# Varying a nanobody against a bacterial monooxygenase

The surface covered by this nanobody consisted of a helical stretch, a short loop and a neighboring strand on a monooxygenase from Alphaproteobacteria. The helical part presented small side chains between acidic ones, while the strand region offered backbone groups for hydrogen bonding.

Target sequence: MPVILQVNYTPSDKQSRQAPQDRIESAKAIAKLPGLLWKVWIEDSASNTRGGIYLFENLDSAKAWGDGVLATRLAEGGGSDVSIRYFDVNEEPSVITRAPLAQLLQAA

Starting nanobody: QLQLVESGGGLVQAGGSMRLSCAASGTGSIHYGGWHRQAPGKQRELVAKILKSVTEYDDSVKGRFTISRDNTKNTVYLQMNSLKVEDTAVYYCAALIRGSYMELYWGQGTQVTVSS

Co-folded model of the target and the binder:
């Protein structure tokens, strides 16, 4: 069952000063995560919030990242209001609204 | 609602020992625990961390400090041995607590003063 990993945090001063190229390098590494289908990088400057919405093939692959290296990075990054949440995908209505689940449809 | 309650700080002579405790006071389990310290005029620094059973330490405290956890008490400990004047700081615990989802919490801080 596919899983959404939702991450939100308020960045520290150090995290806020991170160069755009550093995020590009992180994205290249994240693209190689086992079981990752895609990630949307999200931010809201009005609330000073950053985060990510990841789609993984299953809960085990999502937790391997979210409970592991990601948890450590967020706990140590100096930011606040850190949350890490896992959601099952309700597939049928999501497909009707054209959620990008194409990789899951390649069962054969 | 959920709070991290730190205890165990105070005054100790150099060469002495002290144990800090950080107890989570709500529902949910500790996933990650960390101890940070901030000396006067310095930035807060990570001293020790524990994720599940894997521990890591700052080089300045290796061999002297031990982080541990008691899941039945939902508590993280920092055992500090062979204390030095340089260890004087406010110590903060940080924890990722898993309830319905994981959130990061910080303690209020506890003063540790090491006298020569």
């Amino acid at each position: 069952m596919p899983v959404i990993l939702q991450v939100n945090y308020t960045p520290s001063d150090k995290q806020s000063r991170q160069a755009p190229q550093d995020r590009i390098e992180s994205a290249k590494a994240i693209a190689k995560l086992p079981g990752l289908l895609w990630k949307v990088w999200i931010e809201d400057s009005a609330s000073n919030t950053r985060g990510g919405i990841y789609l993984f093939e299953n809960l085990d692959s999502a937790k391997a990242w979210g409970d592991g290296v990601l948890a450590t990075r967020l706990a140590e990054g100096g930011g606040s209001d850190v949350s890490i949440r896992y959601f099952d995908v309700n597939e049928e209505p999501s497909v009707i609204t054209r959620a990008p689940l194409a990789q899951l449809l390649q069962a054969a | 609602q959920l709070q991290l309650v730190e205890s165990g700080g105070g005054l100790v002579q150099a060469g002495g020992s002290m144990r800090l405790s950080c107890a989570a006071s709500g529902t949910g389990s500790i996933h990650y625990g960390g101890w940070h310290r901030q000396a006067p005029g310095k930035q807060r620094e990570l001293v020790a961390k524990i994720l599940k059973s894997v521990t890591e330490y700052d080089d300045s405290v290796k061999g002297r400090f031990t982080i541990s956890r008691d899941n039945t008490k939902n508590t993280v400990y920092l055992q500090m041995n062979s204390l030095k004047v340089e260890d004087t700081a406010v110590y903060y615990c940080a924890a990722l607590i898993r309830g319905s989802y994981m959130e990061l919490y910080w303690g209020q801080g506890t003063q540790v003063t090491v006298s020569s």

Binding was never measured; all structures and outcomes here were computed predictions. Residues are numbered sequentially along each chain, without an antibody numbering scheme.

In the starting model, the binder's CDR1 and CDR2 loops met the target's helical stretch between D67 and E76. CDR3 reached from that stretch to target V82 through R85. Each candidate was compared with its parent, the best design up to that point.

## E103R

The E103R variant was built from the starting design and was predicted to be the stronger binder. In CDR3, glutamate had only grazed target V82 and S83, whereas arginine rested against S83. That fuller contact may have helped, and this candidate became the parent.

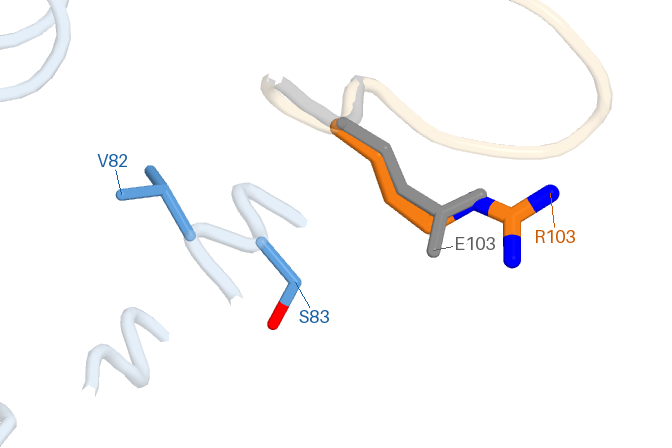
E103R beside target V82 and S83, with the old side chain gray, the new one orange and target residues blue. Throughout, dashed lines are the polar contacts of just the one model drawn; the text follows the consensus of the predictions, so the two can differ.

## Y101W

Given Y101W, the binder was expected to bind far worse. The CDR3 tyrosine had lain against target S83 and R85. The candidate adopted a different pose, with tryptophan against target P2, L37 and E57 and a backbone hydrogen bond to E57. The larger ring may have fitted the original site poorly.

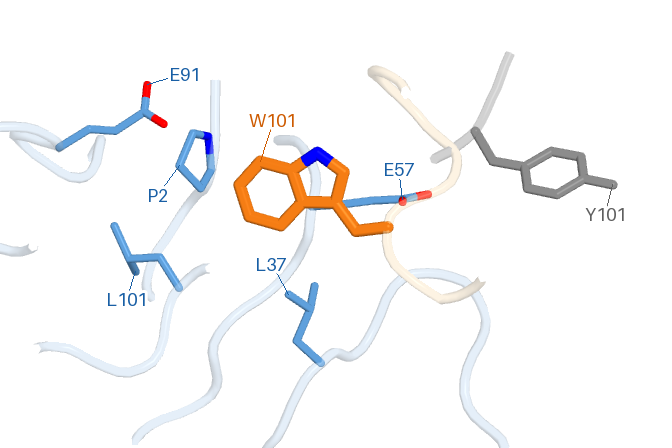
Y101W with target P2, L37, E57, E91 and L101, the old binder laid onto the new pose.

## H31Y

The H31Y variant was modelled as a much weaker binder than the parent. At this CDR1 position, both histidine and tyrosine touched target D67 and hydrogen-bonded to its backbone, so the contacts did not explain the loss.

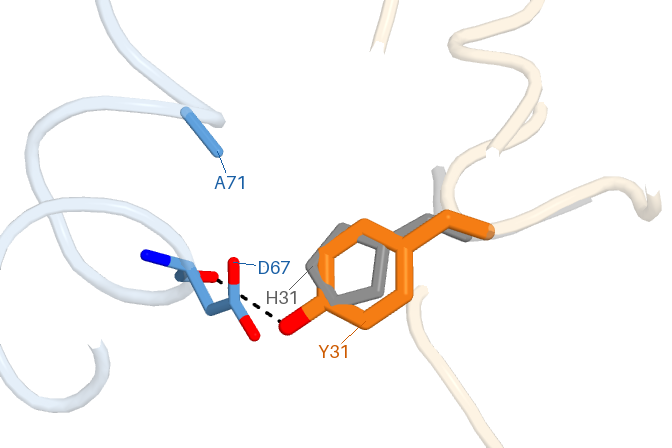
H31Y beside target D67 and A71.

## L96I

L96I, within CDR3, strongly disfavored predicted binding. Both isomers contacted target A71 and A75. Elsewhere, binder M102 gained contact with target D67, and binder R103 lost contact with target S83. Isoleucine branches closer to the backbone, which may have shifted the loop.

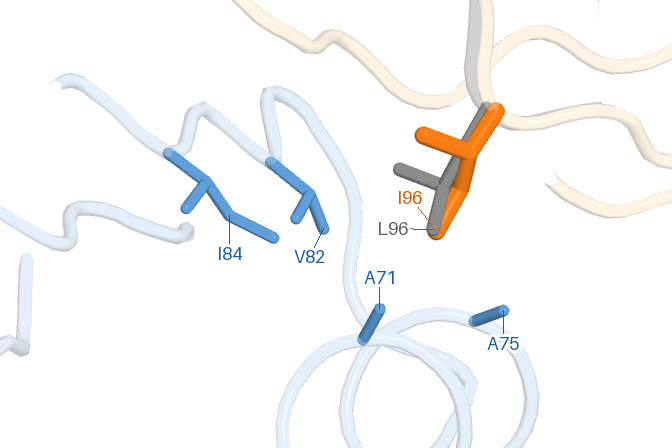
L96I among target A71, A75, V82 and I84.

## L51N + L104M

Built from the parent, L51N + L104M was by far the weaker binder in the prediction. CDR2 residue L51 had only brushed target D67 and T72. CDR3 residue L104 had nestled against target A75 and V82, sharing a backbone hydrogen bond with the latter. The candidate could not be placed reliably, and the effects of its changes could not be separated.

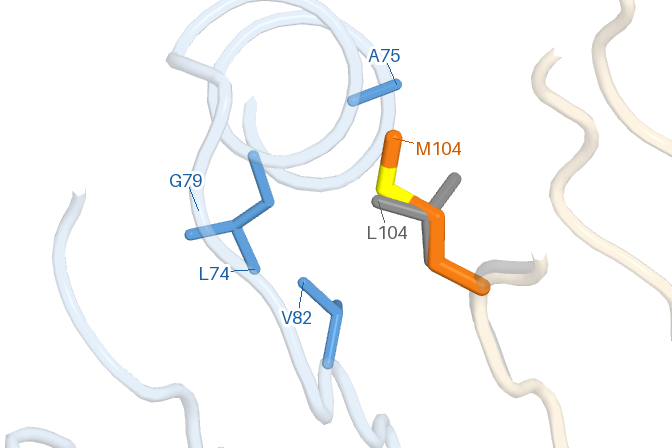
L104M near target L74, A75, G79 and V82.

## L104I

With L104I, the binder was expected to bind far worse. No dependable pose emerged to show whether the leucine's contacts with target A75 and V82 survived. Because isoleucine matches leucine in size and hydrophobicity, side-chain shape probably mattered here.

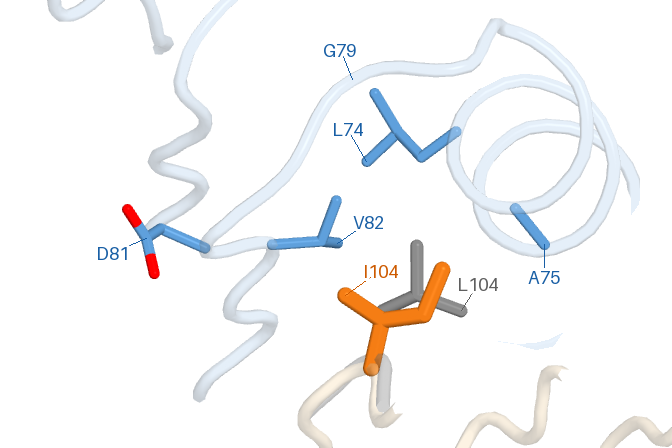
L104I near target L74, A75, G79, D81 and V82.

## Y32A + Y101R

The Y32A + Y101R variant was computed to be much weaker than the parent. In CDR1, Y32 had covered target T72, A75 and E76 and hydrogen-bonded to E76. Alanine removed that ring, while arginine put a positive charge at a position that had faced target R85. Either could have hurt, but the candidate's placement was uncertain.

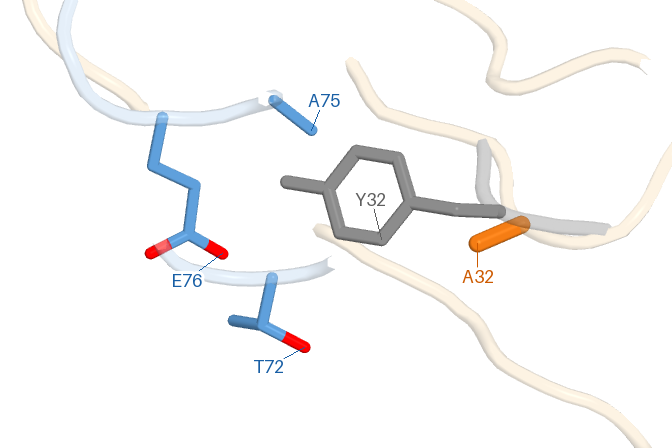
Y32A with target T72, A75 and E76, the variant laid onto the earlier design's pose.

## Y32L

Y32L, within CDR1, heavily disfavored modelled binding, and no trustworthy pose was found. Leucine offered neither the flat ring nor the hydroxyl that tyrosine had presented to the target helix, suggesting that hydrophobic bulk alone was insufficient.

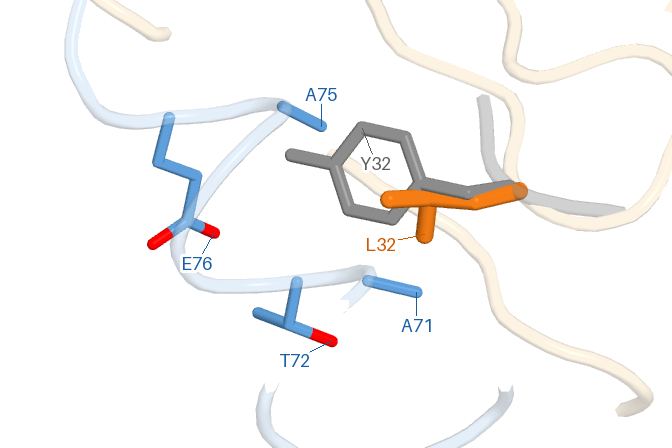
Y32L beside target A71, T72, A75 and E76.

## M102Y

The M102Y variant, made from the parent, was predicted to be much the weaker binder. The CDR3 methionine had rested on target I84, their backbones joined by a hydrogen bond. The candidate lacked a reliable pose, perhaps because a rigid ring could not fit where a flexible chain had.

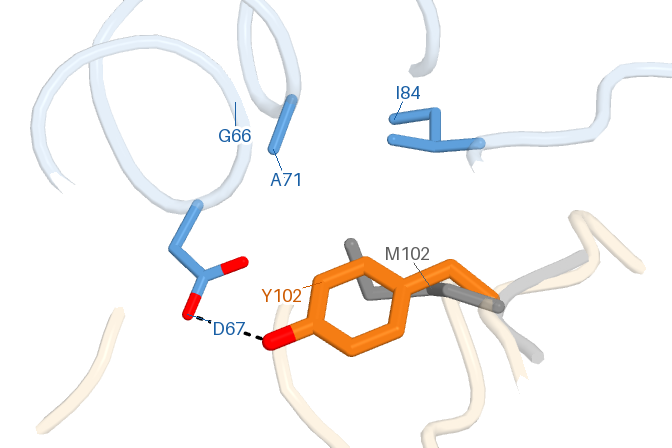
M102Y near target G66, D67, A71 and I84.

## L51I + L96Y

Given L51I + L96Y, the binder was expected to bind far less well. Binder L51 had made little contact, whereas L96 had sat against target A71 and A75. Tyrosine may have crowded those alanines, although the paired changes and an unresolved pose left the cause open.

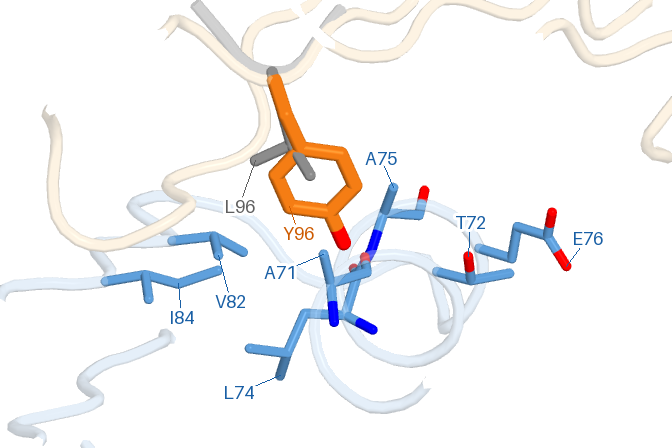
L96Y with target A71, A75 and neighboring residues, the variant laid onto the earlier design's pose.

## K49G + L104F

The K49G + L104F variant was a far weaker predicted binder than the parent. Glycine removed the CDR2 lysine's salt bridge to target E76, and phenylalanine enlarged the side chain that had met target A75 and V82. Both were plausible costs, but no clear binding arrangement emerged.

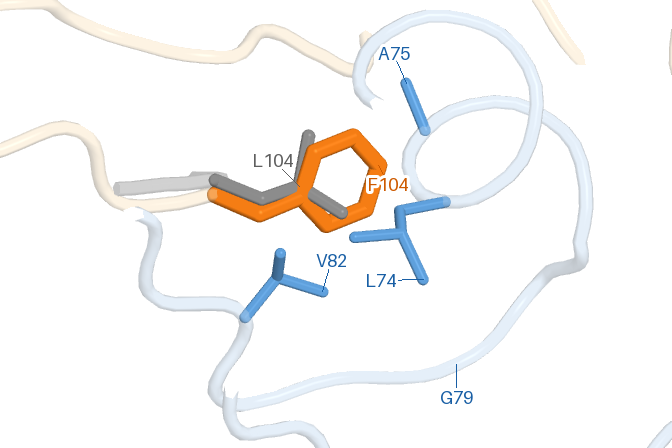
L104F near target L74, A75, G79 and V82.

## S53D + R103M

S53D + R103M, within CDR2 and CDR3, favored predicted binding. Neither serine nor aspartate at binder position 53 touched the target consistently, and methionine lay against target S83 as arginine had. These contacts did not explain the gain, and neither change could be credited alone. Both were carried forward in the new parent.

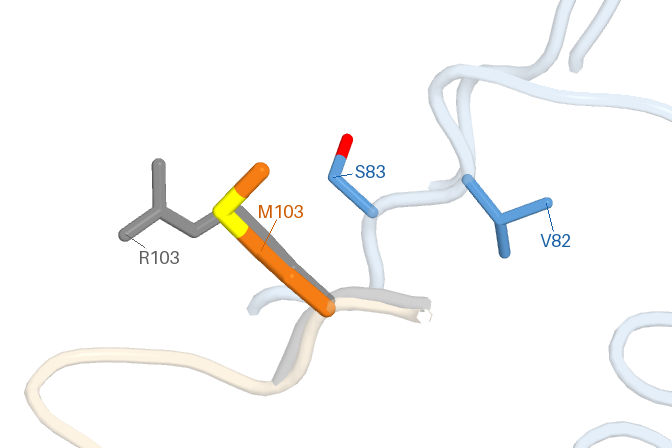
R103M beside target V82 and S83.

## Y32F + L51H

Built from the new parent, Y32F + L51H was computed to be by far the weaker binder. Phenylalanine still touched target A75 and E76 but lost the T72 contact and the hydrogen bond to E76. Histidine kept the contact that L51 now made with target G68 and added hydrogen bonds to target T72 and the D67 backbone. Binder W106 also gained contact with target G78 and a hydrogen bond to the G79 backbone. Losing the tyrosine hydroxyl may have outweighed these additions, though neither change was tested alone.

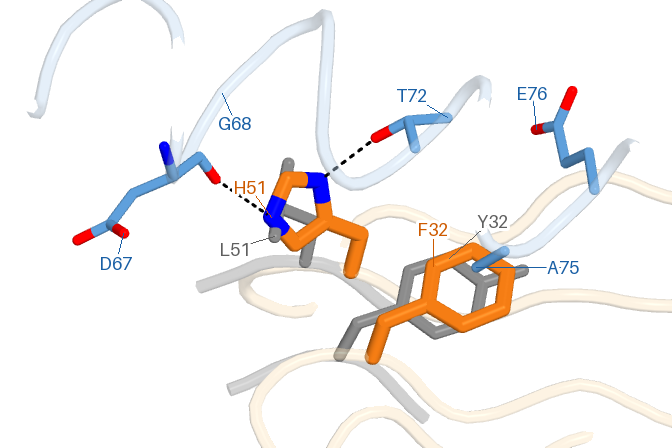
Y32F + L51H with target D67, G68, T72, A75 and E76.

## K49N

With K49N, the binder was expected to bind worse. Lysine had lain against target E76 and formed a salt bridge, whereas asparagine made only a hydrogen bond to it. A neutral partner apparently served this carboxylate less well than a positive one.

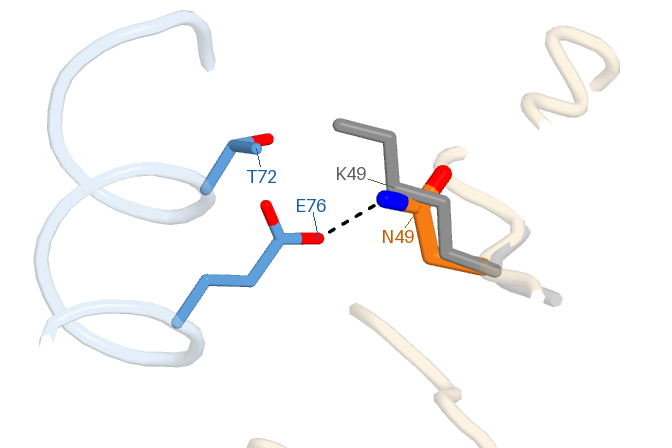
K49N beside target T72 and E76.

## Y32H

The Y32H variant was modelled as much weaker than the parent, and its position on the target was uncertain. Histidine is aromatic and can form hydrogen bonds, but it may have been too short to reproduce tyrosine's contacts with target T72, A75 and E76.

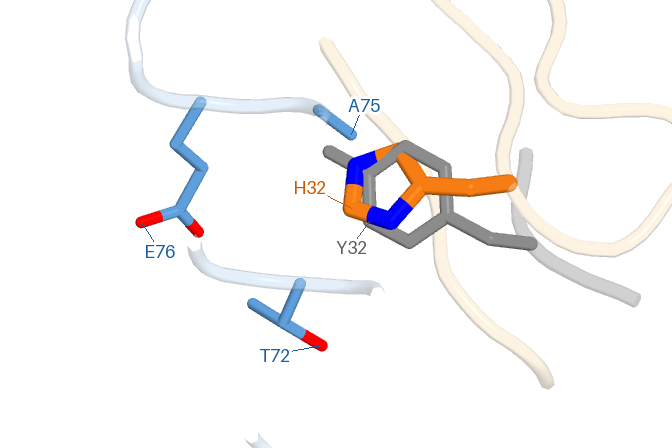
Y32H beside target T72, A75 and E76.

## M103W + L104W

M103W + L104W, within CDR3, strongly disfavored computed binding. The parent's methionine had met target S83, and its leucine target A75 and V82. Adjacent bulky rings may have disrupted the backbone pairing there, but no reliable pose was available to confirm this.

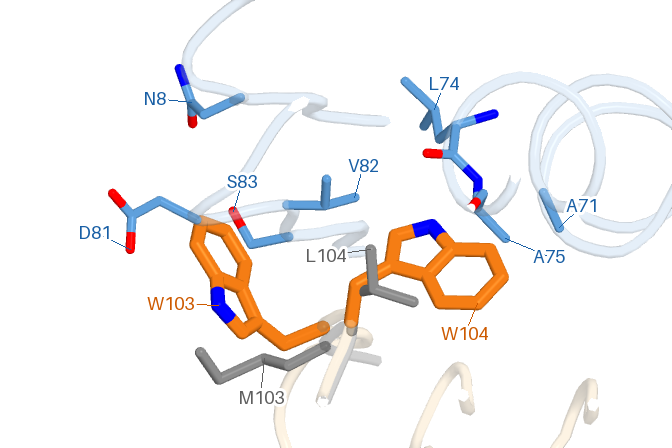
M103W + L104W with target A75, V82, S83 and nearby residues, the variant laid onto the earlier design's pose.

## L51Y + M102V

The L51Y + M102V variant was built from the parent and predicted to bind far more weakly. Binder L51 had touched target G68, and binder M102 had paired with target I84. The candidate could not be positioned with confidence. Added bulk at 51, a shorter branched chain at 102, or both could have been responsible.

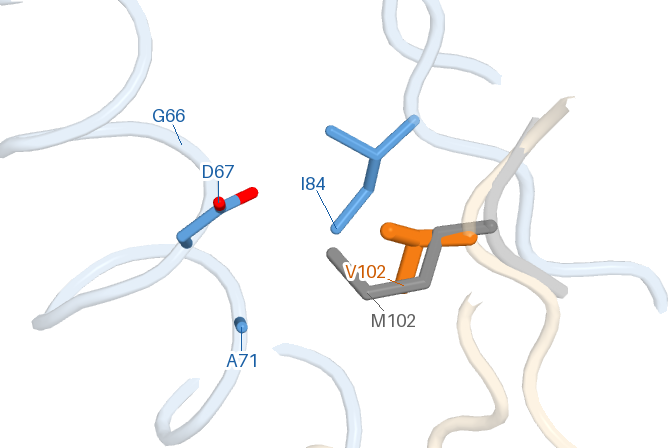
M102V near target G66, D67, A71 and I84.

## What the predictions favored

The best design carried S53D + E103M relative to the start. Its predicted binding was far better than the starting design's, and its interface was modelled with moderate confidence.

Final sequence: QLQLVESGGGLVQAGGSMRLSCAASGTGSIHYGGWHRQAPGKQRELVAKILKDVTEYDDSVKGRFTISRDNTKNTVYLQMNSLKVEDTAVYYCAALIRGSYMMLYWGQGTQVTVSS

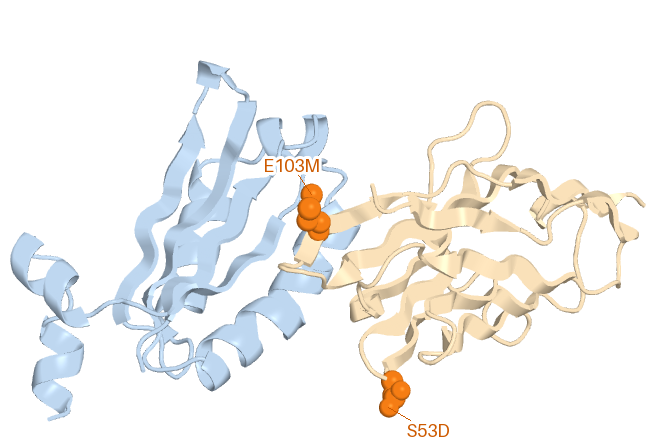
The whole final complex, with the target pale blue, the binder pale orange and side chains that differ from the start as orange spheres.

Along the target's helical stretch, the predictions favored tyrosine at binder position 32 and a positive lysine at 49, both engaging target E76, with leucine at 96 over target A71 and A75. Target D67 was held by binder H31, preferred over tyrosine, and by a salt bridge from binder R98, which was never varied.

Along the strand region, they favored a flexible methionine at binder position 102 and leucine at 104, their backbones hydrogen-bonded to target I84 and V82, with tyrosine at 101 against target S83 and R85. Binder position 103 fared better with arginine than glutamate, and best with methionine accompanied by D53.

The changes to avoid were replacing binder Y32, removing the charge at 49, putting isoleucine at 96 or 104, and introducing larger aromatic side chains at 31, 101 or 102.